The target is HypA, a hydrogenase maturation factor from Bacillota that helps deliver nickel to hydrogenases. The site engaged by the 88-residue minibinder comprises one face of a helix near the target's N terminus and the neighbouring C-terminal strand.

Target sequence: MHELSIMVDVLDTALRVAEQNGGKKVTKITLKIGLMSGIMPEYVQSFFDVISKDSIAKGAEIIIEPDPAVFICRKCGEKTTYEVLGPEYVCEDCGSAALRMLSGHGFQIVNVGII

Starting binder: VERSRQVLFEAEDPDRNRLILDYEQVRDERGRLVDTARLSFEQRGMEVAIELPGFRPDEELYRRAREIARREGAEAAVAYIVAERRRQ

All structures and outcomes here reflect a computed view of the interface, and none is a laboratory measurement.

In the starting design, binder strand 4 pairs with the target strand through backbone hydrogen bonds from Glu47, Ala49 and Glu51 to target Val110, Val112 and Ile114. The alternating binder residues Met46, Val48 and Ile50 cover a largely hydrophobic surface, while Phe41 and Gln43 on strand 3 meet Asn21 of the target helix. Each variant is made from, and compared with, the best design so far, called the parent. Mutations always refer to the binder.

## Variant 1: Gln43→Leu/Met46→Val

For the Gln43→Leu/Met46→Val variant, the interface is predicted to be far weaker. In the parent, Gln43 hydrogen-bonds to target Asn21, and Met46 lies against target Thr13, Ile109, Val110 and Val112. Leucine cannot form that bond and valine has less reach, so either could explain why the variant has no reliable placement.

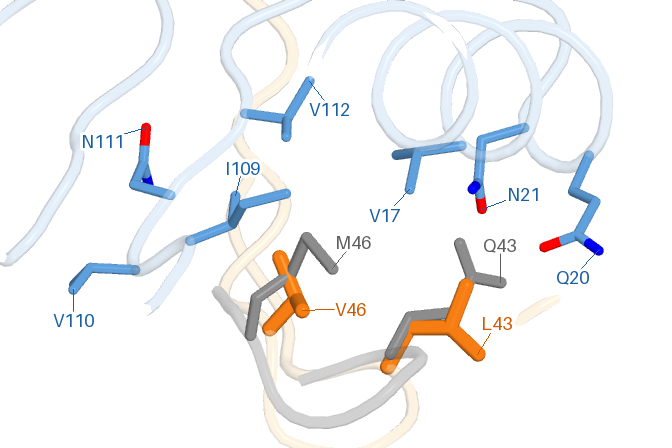
Gln43→Leu/Met46→Val, with old side chains in gray, new ones in orange, and target residues including Asn21, Ile109 and Val112 in blue. Dashes in these pictures mark polar contacts in a single prediction; the description keeps to bonds found in a majority of the models.

## Variant 2: Ile50→Glu

The binder bearing Ile50→Glu is expected to hold the target far less well than the parent. Ile50 rests against target Ile114, whereas with glutamate no dependable complex emerges. Burying a carboxylate against a hydrocarbon side chain is probably too costly.

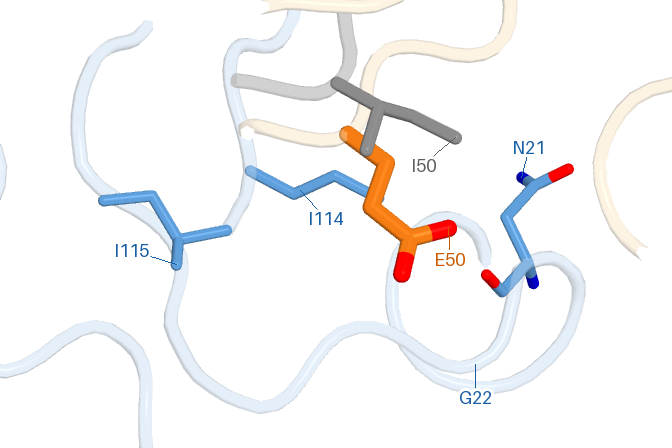
Ile50→Glu overlaid on the parent's pose, near target Asn21, Ile114 and Ile115.

## Variant 3: Gln43→Asn

Applied to this binder, Gln43→Asn is predicted to be strongly detrimental. Asparagine retains the amide that bonded to target Asn21 but is one methylene shorter, and the binder's position becomes uncertain. This suggests that reach matters as well as the functional group.

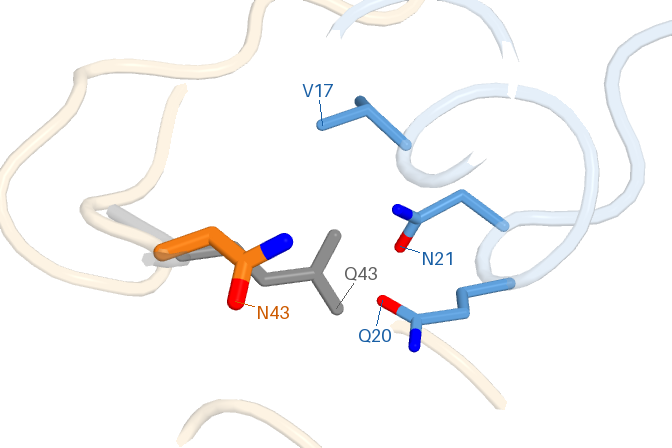
Gln43→Asn with target Val17, Gln20 and Asn21.

## Variant 4: Gln43→Ile

For Gln43→Ile, the prediction is much poorer binding. Isoleucine generally suits a strand, but its side chain offers no hydrogen bond to target Asn21. Loss of that polar link may be why no convincing bound arrangement remains.

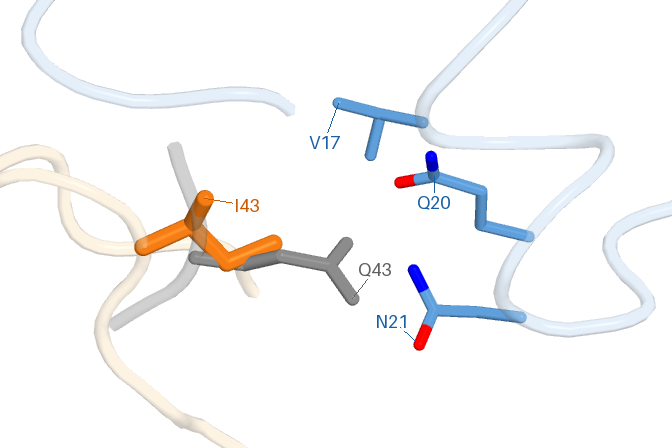
Gln43→Ile superimposed on the parent's pose, beside target Val17, Gln20 and Asn21.

## Variant 5: Gln43→His/Glu47→Phe

With Gln43→His/Glu47→Phe under evaluation, the result is modelled as a far looser binder than the parent. Histidine is polar but may not reproduce glutamine's geometry at target Asn21, and phenylalanine cannot make the side-chain hydrogen bond from Glu47 to target Asn111. The complex is too uncertain to assign new contacts, and the two effects are not separated.

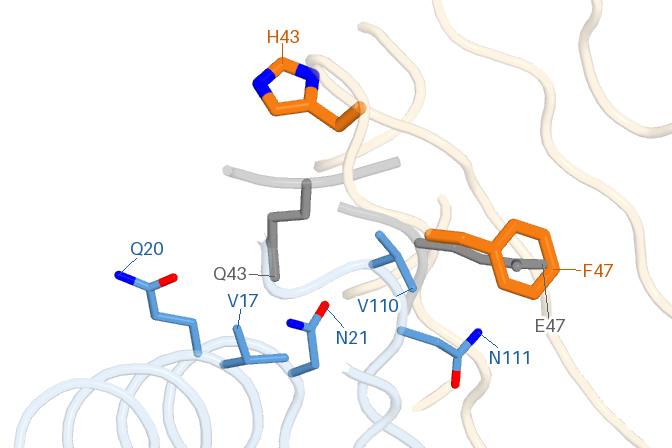
Gln43→His/Glu47→Phe with target Gln20, Asn21, Val110 and Asn111.

## Variant 6: Gln43→Leu/Met46→Gln

For the Gln43→Leu/Met46→Gln variant, the computed strength of binding falls sharply. A nonpolar side chain replaces the partner of target Asn21, and a polar one replaces the methionine beside target Ile109 and Val112. Both are plausible mismatches, and the binder finds no well-defined position.

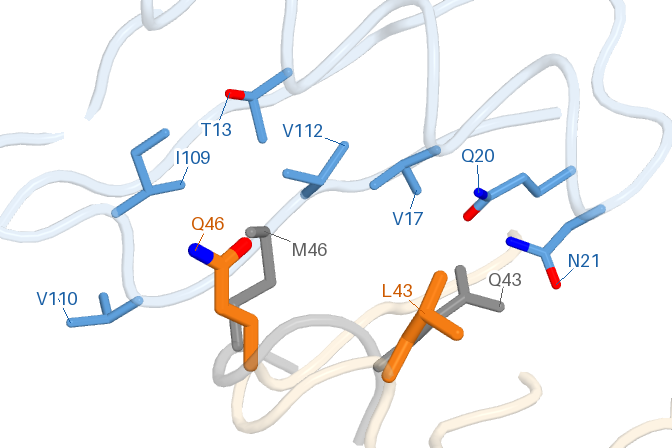
Gln43→Leu/Met46→Gln overlaid on the parent's pose, with target Thr13, Asn21, Ile109 and Val112.

## Variant 7: Ala49→Pro/Ile50→Gln

For the Ala49→Pro/Ile50→Gln variant, the predicted interface is much weaker. Ala49 pairs with the backbone of target Val112 and Ile114, and proline lacks the amide hydrogen that such pairing uses. Glutamine also replaces a hydrophobic partner of target Ile114, so either mutation might account for the lack of a credible complex.

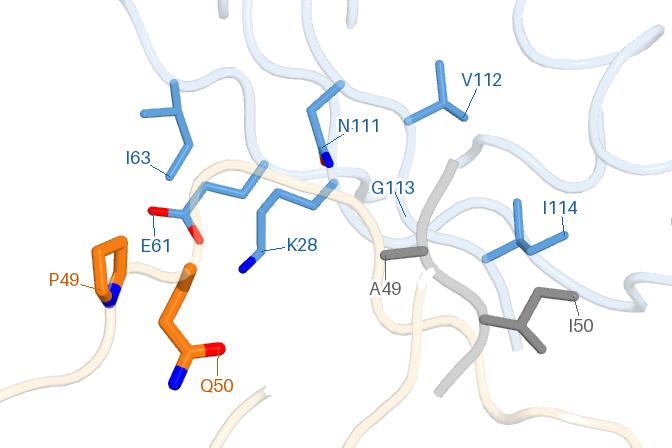
Ala49→Pro/Ile50→Gln placed on the parent's pose, with target residues including Val112, Gly113 and Ile114.

## Variant 8: Arg38→Asn

The binder bearing Arg38→Asn is expected to hold the target better than the parent. Neither residue at this strand 3 position makes a persistent target contact, and elsewhere binder Met46 loses its packing against target Val112. The contacts do not explain the gain. This variant becomes the parent, carrying Asn38 forward.

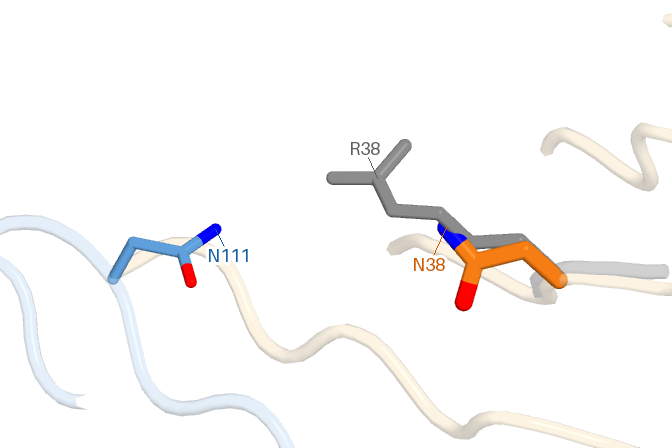
Arg38→Asn with target Asn111.

## Variant 9: Met46→Phe/Ala49→Glu

Applied to the new parent, Met46→Phe/Ala49→Glu is predicted to harm binding severely. Flexible Met46 fits against target Thr13 and Ile109, where a rigid ring may be awkward. Glutamate adds charge where position 49 pairs with target Val112 and Ile114. No trustworthy placement results, and neither mutation can be singled out.

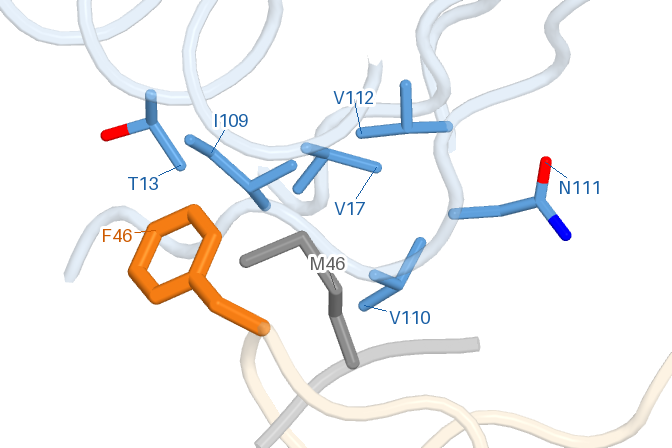
Met46→Phe overlaid on the parent's pose, near target Thr13, Val17 and Ile109.

## Variant 10: Ile50→Tyr

For Ile50→Tyr, the prediction is far weaker binding. The parent's contact with target Ile114 gives way to an ill-defined complex. Together with the glutamate result, this suggests that position 50 needs a compact aliphatic side chain.

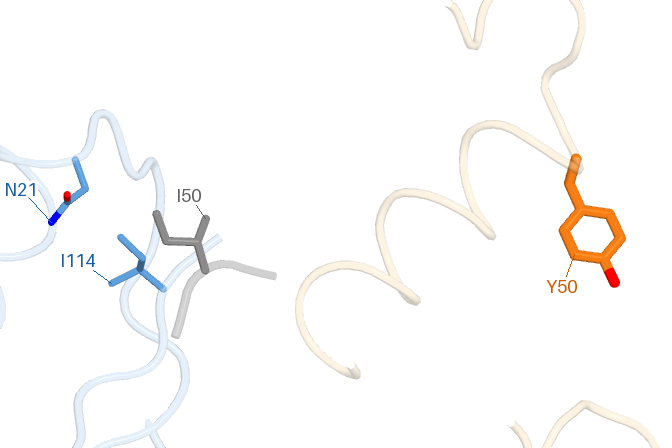
Ile50→Tyr superimposed on the parent's pose, with target Asn21 and Ile114.

## Variant 11: Gln43→Tyr

With Gln43→Tyr under evaluation, the result is modelled as a much looser binder. In this parent, Gln43 leans on target Gln20 and hydrogen-bonds to Asn21. Tyrosine instead touches target Val17 and bonds to Gln20, while binder Arg44 loses its own bond to Gln20. The new contacts apparently fail to compensate for those displaced.

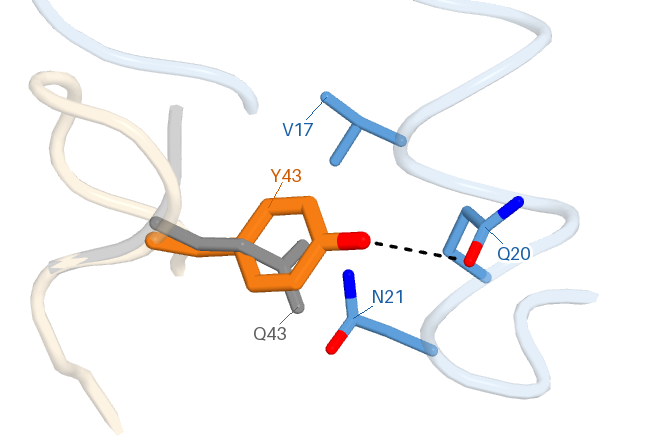
Gln43→Tyr with target Val17, Gln20 and Asn21.

## Variant 12: Val48→Ser/Ala49→Leu

For the Val48→Ser/Ala49→Leu variant, the computed strength of binding drops steeply. Serine removes hydrophobic surface that met target Val17, and leucine adds bulk at the pairing with target Val112 and Ile114. Either could contribute, as the bound arrangement is left unresolved.

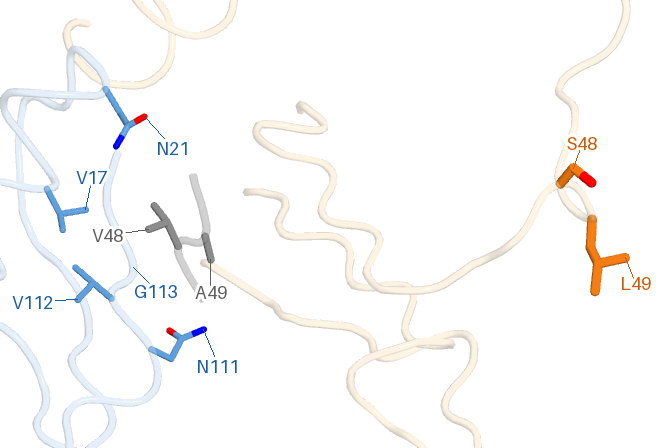
Val48→Ser/Ala49→Leu placed on the parent's pose, near target Val17, Asn111 and Val112.

## Variant 13: Gln43→Val/Glu47→Gln

For the Gln43→Val/Glu47→Gln variant, the interface is predicted to be far weaker. Valine cannot preserve the hydrogen bond to target Asn21, while glutamine at 47 keeps a similar shape beside target Asn111 but removes the charge. The binder cannot be placed reliably. Earlier single mutations make position 43 a likely contributor, without excluding position 47.

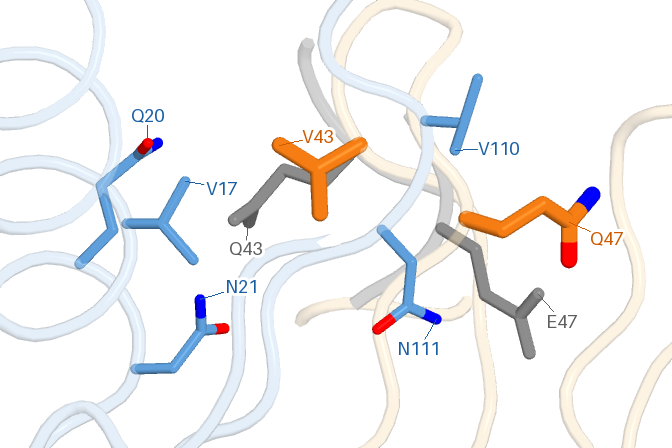
Gln43→Val/Glu47→Gln overlaid on the parent's pose, with target Gln20, Asn21 and Asn111.

## Variant 14: Ala49→Thr/Arg86→Asp

The binder bearing Ala49→Thr/Arg86→Asp is expected to hold the target more tightly than the parent. Threonine, a good strand former, keeps the backbone pairing with target Val112 and Ile114 and adds a hydrogen bond to Asn111. On binder helix 2, Arg86 bonded to the backbone of target Gly22 and, in the starting design, lay near the like-charged target Lys24. Asp86 instead forms a salt bridge with that lysine.

Binder Glu47 also gains a backbone hydrogen bond to target Asn111, and binder Glu51 settles against target Thr27 and Ile114. Closer strand pairing and complementary charge may both help, but their shares are unknown. Both mutations are carried forward in the new parent.

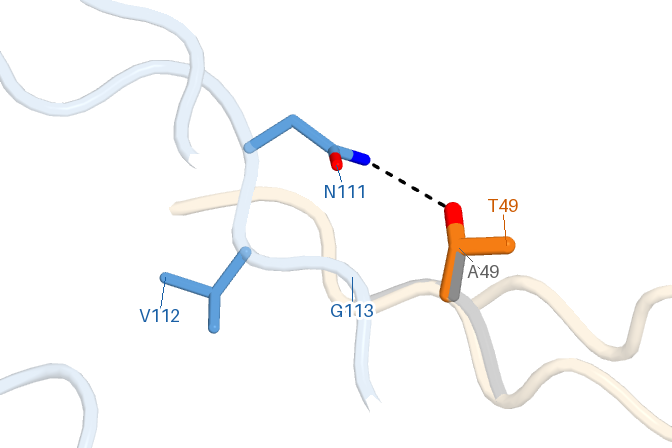
Ala49→Thr with target Asn111, Val112 and Gly113.

## Variant 15: Arg18→Glu/Gln43→Val

Applied to this parent, Arg18→Glu/Gln43→Val is predicted to be detrimental. Position 18, on strand 2, has no lasting target contact before or after, and Val43 gives up the contacts with target Gln20 and Asn21. Binder Arg44 and Glu51 lose packing against target Arg16 and Ile114, respectively, although Met46 regains target Val112. The loss at position 43 is the more evident explanation, but an effect of the charge reversal remains possible.

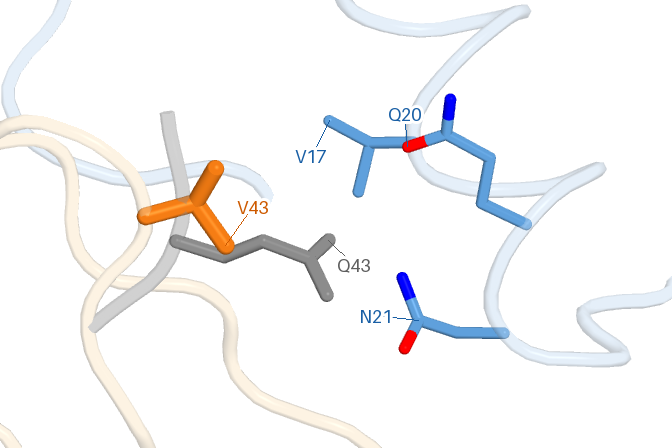
Gln43→Val with target Val17, Gln20 and Asn21.

## Variant 16: Glu47→Asn/Ile50→Ser

For Glu47→Asn/Ile50→Ser, the prediction is much poorer binding. Asn47 retains the backbone bonds but loses the side-chain bond to target Asn111. Ser50 still touches target Ile114, now joined by binder Val48, but offers little hydrophobic surface. Binder Gln43 and Arg44 also lose packing against target Gln20 and Arg16, and binder Glu51 loses its hydrogen bond to target Thr27. Backbone pairing thus seems insufficient without suitable side chains.

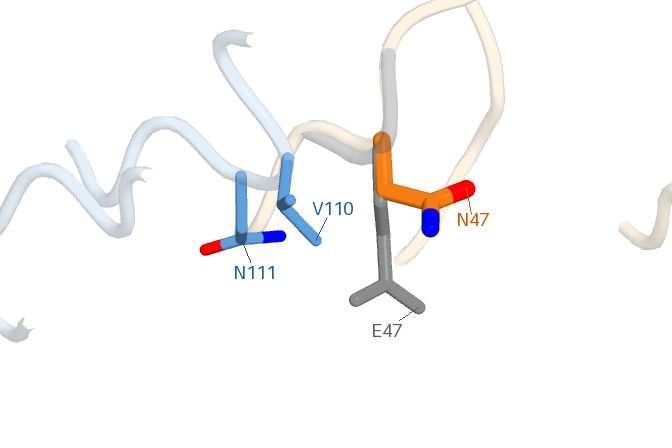
Glu47→Asn with target Val110 and Asn111.

## Variant 17: Gln43→Ser

With Gln43→Ser under evaluation, the result is modelled as a looser binder than the parent. Serine can hydrogen-bond but appears too short to reach target Gln20 and Asn21, and it keeps neither contact. Binder Arg44 also ceases to rest against target Arg16.

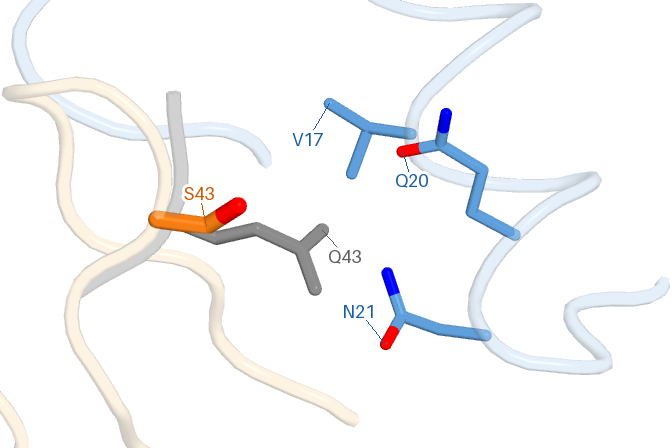
Gln43→Ser with target Val17, Gln20 and Asn21.

## The resulting design

The best design is variant 14, which carries Arg38→Asn/Ala49→Thr/Arg86→Asp and is predicted to bind far better than the starting binder.

Final sequence: VERSRQVLFEAEDPDRNRLILDYEQVRDERGRLVDTANLSFEQRGMEVTIELPGFRPDEELYRRAREIARREGAEAAVAYIVAERDRQ

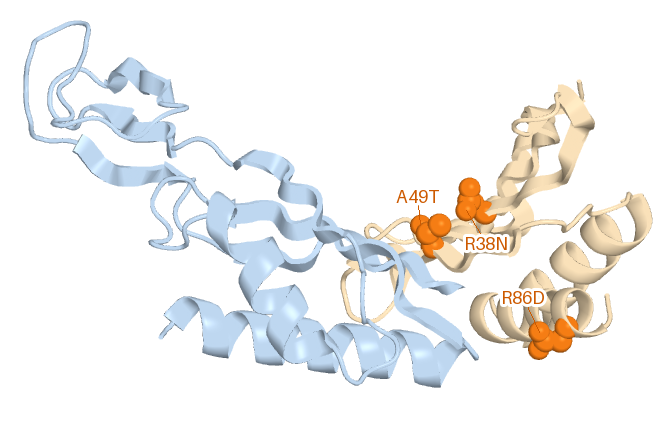
The whole final complex, with the target in pale blue, the binder in pale orange and side chains that differ from the start as orange spheres.

The predictions favor a binder that extends the target's sheet, pairing positions 47, 49 and 51 with target Val110, Val112 and Ile114. Nonpolar side chains support this pairing: Met46 against target Thr13 and Ile109, Val48 against target Val17, and Ile50 against target Ile114. The evidence is clearest for Ile50, since positions 46 and 48 change only alongside others.

At the target helix, they favor glutamine at position 43, whose length and amide appear matched to target Gln20 and Asn21. The preferred design also offers Glu47 and Thr49 as hydrogen-bond partners for target Asn111, and Asp86 opposite target Lys24, although Thr49 and Asp86 are supported only as a pair. Asn38 is favored for no reason evident in the contacts.

The predictions argue against replacing Gln43, even with asparagine, and against a charged or bulky aromatic residue at 50. More tentatively, from paired mutations, they disfavor polar residues at 46, 48 and 50, and proline within the pairing strand.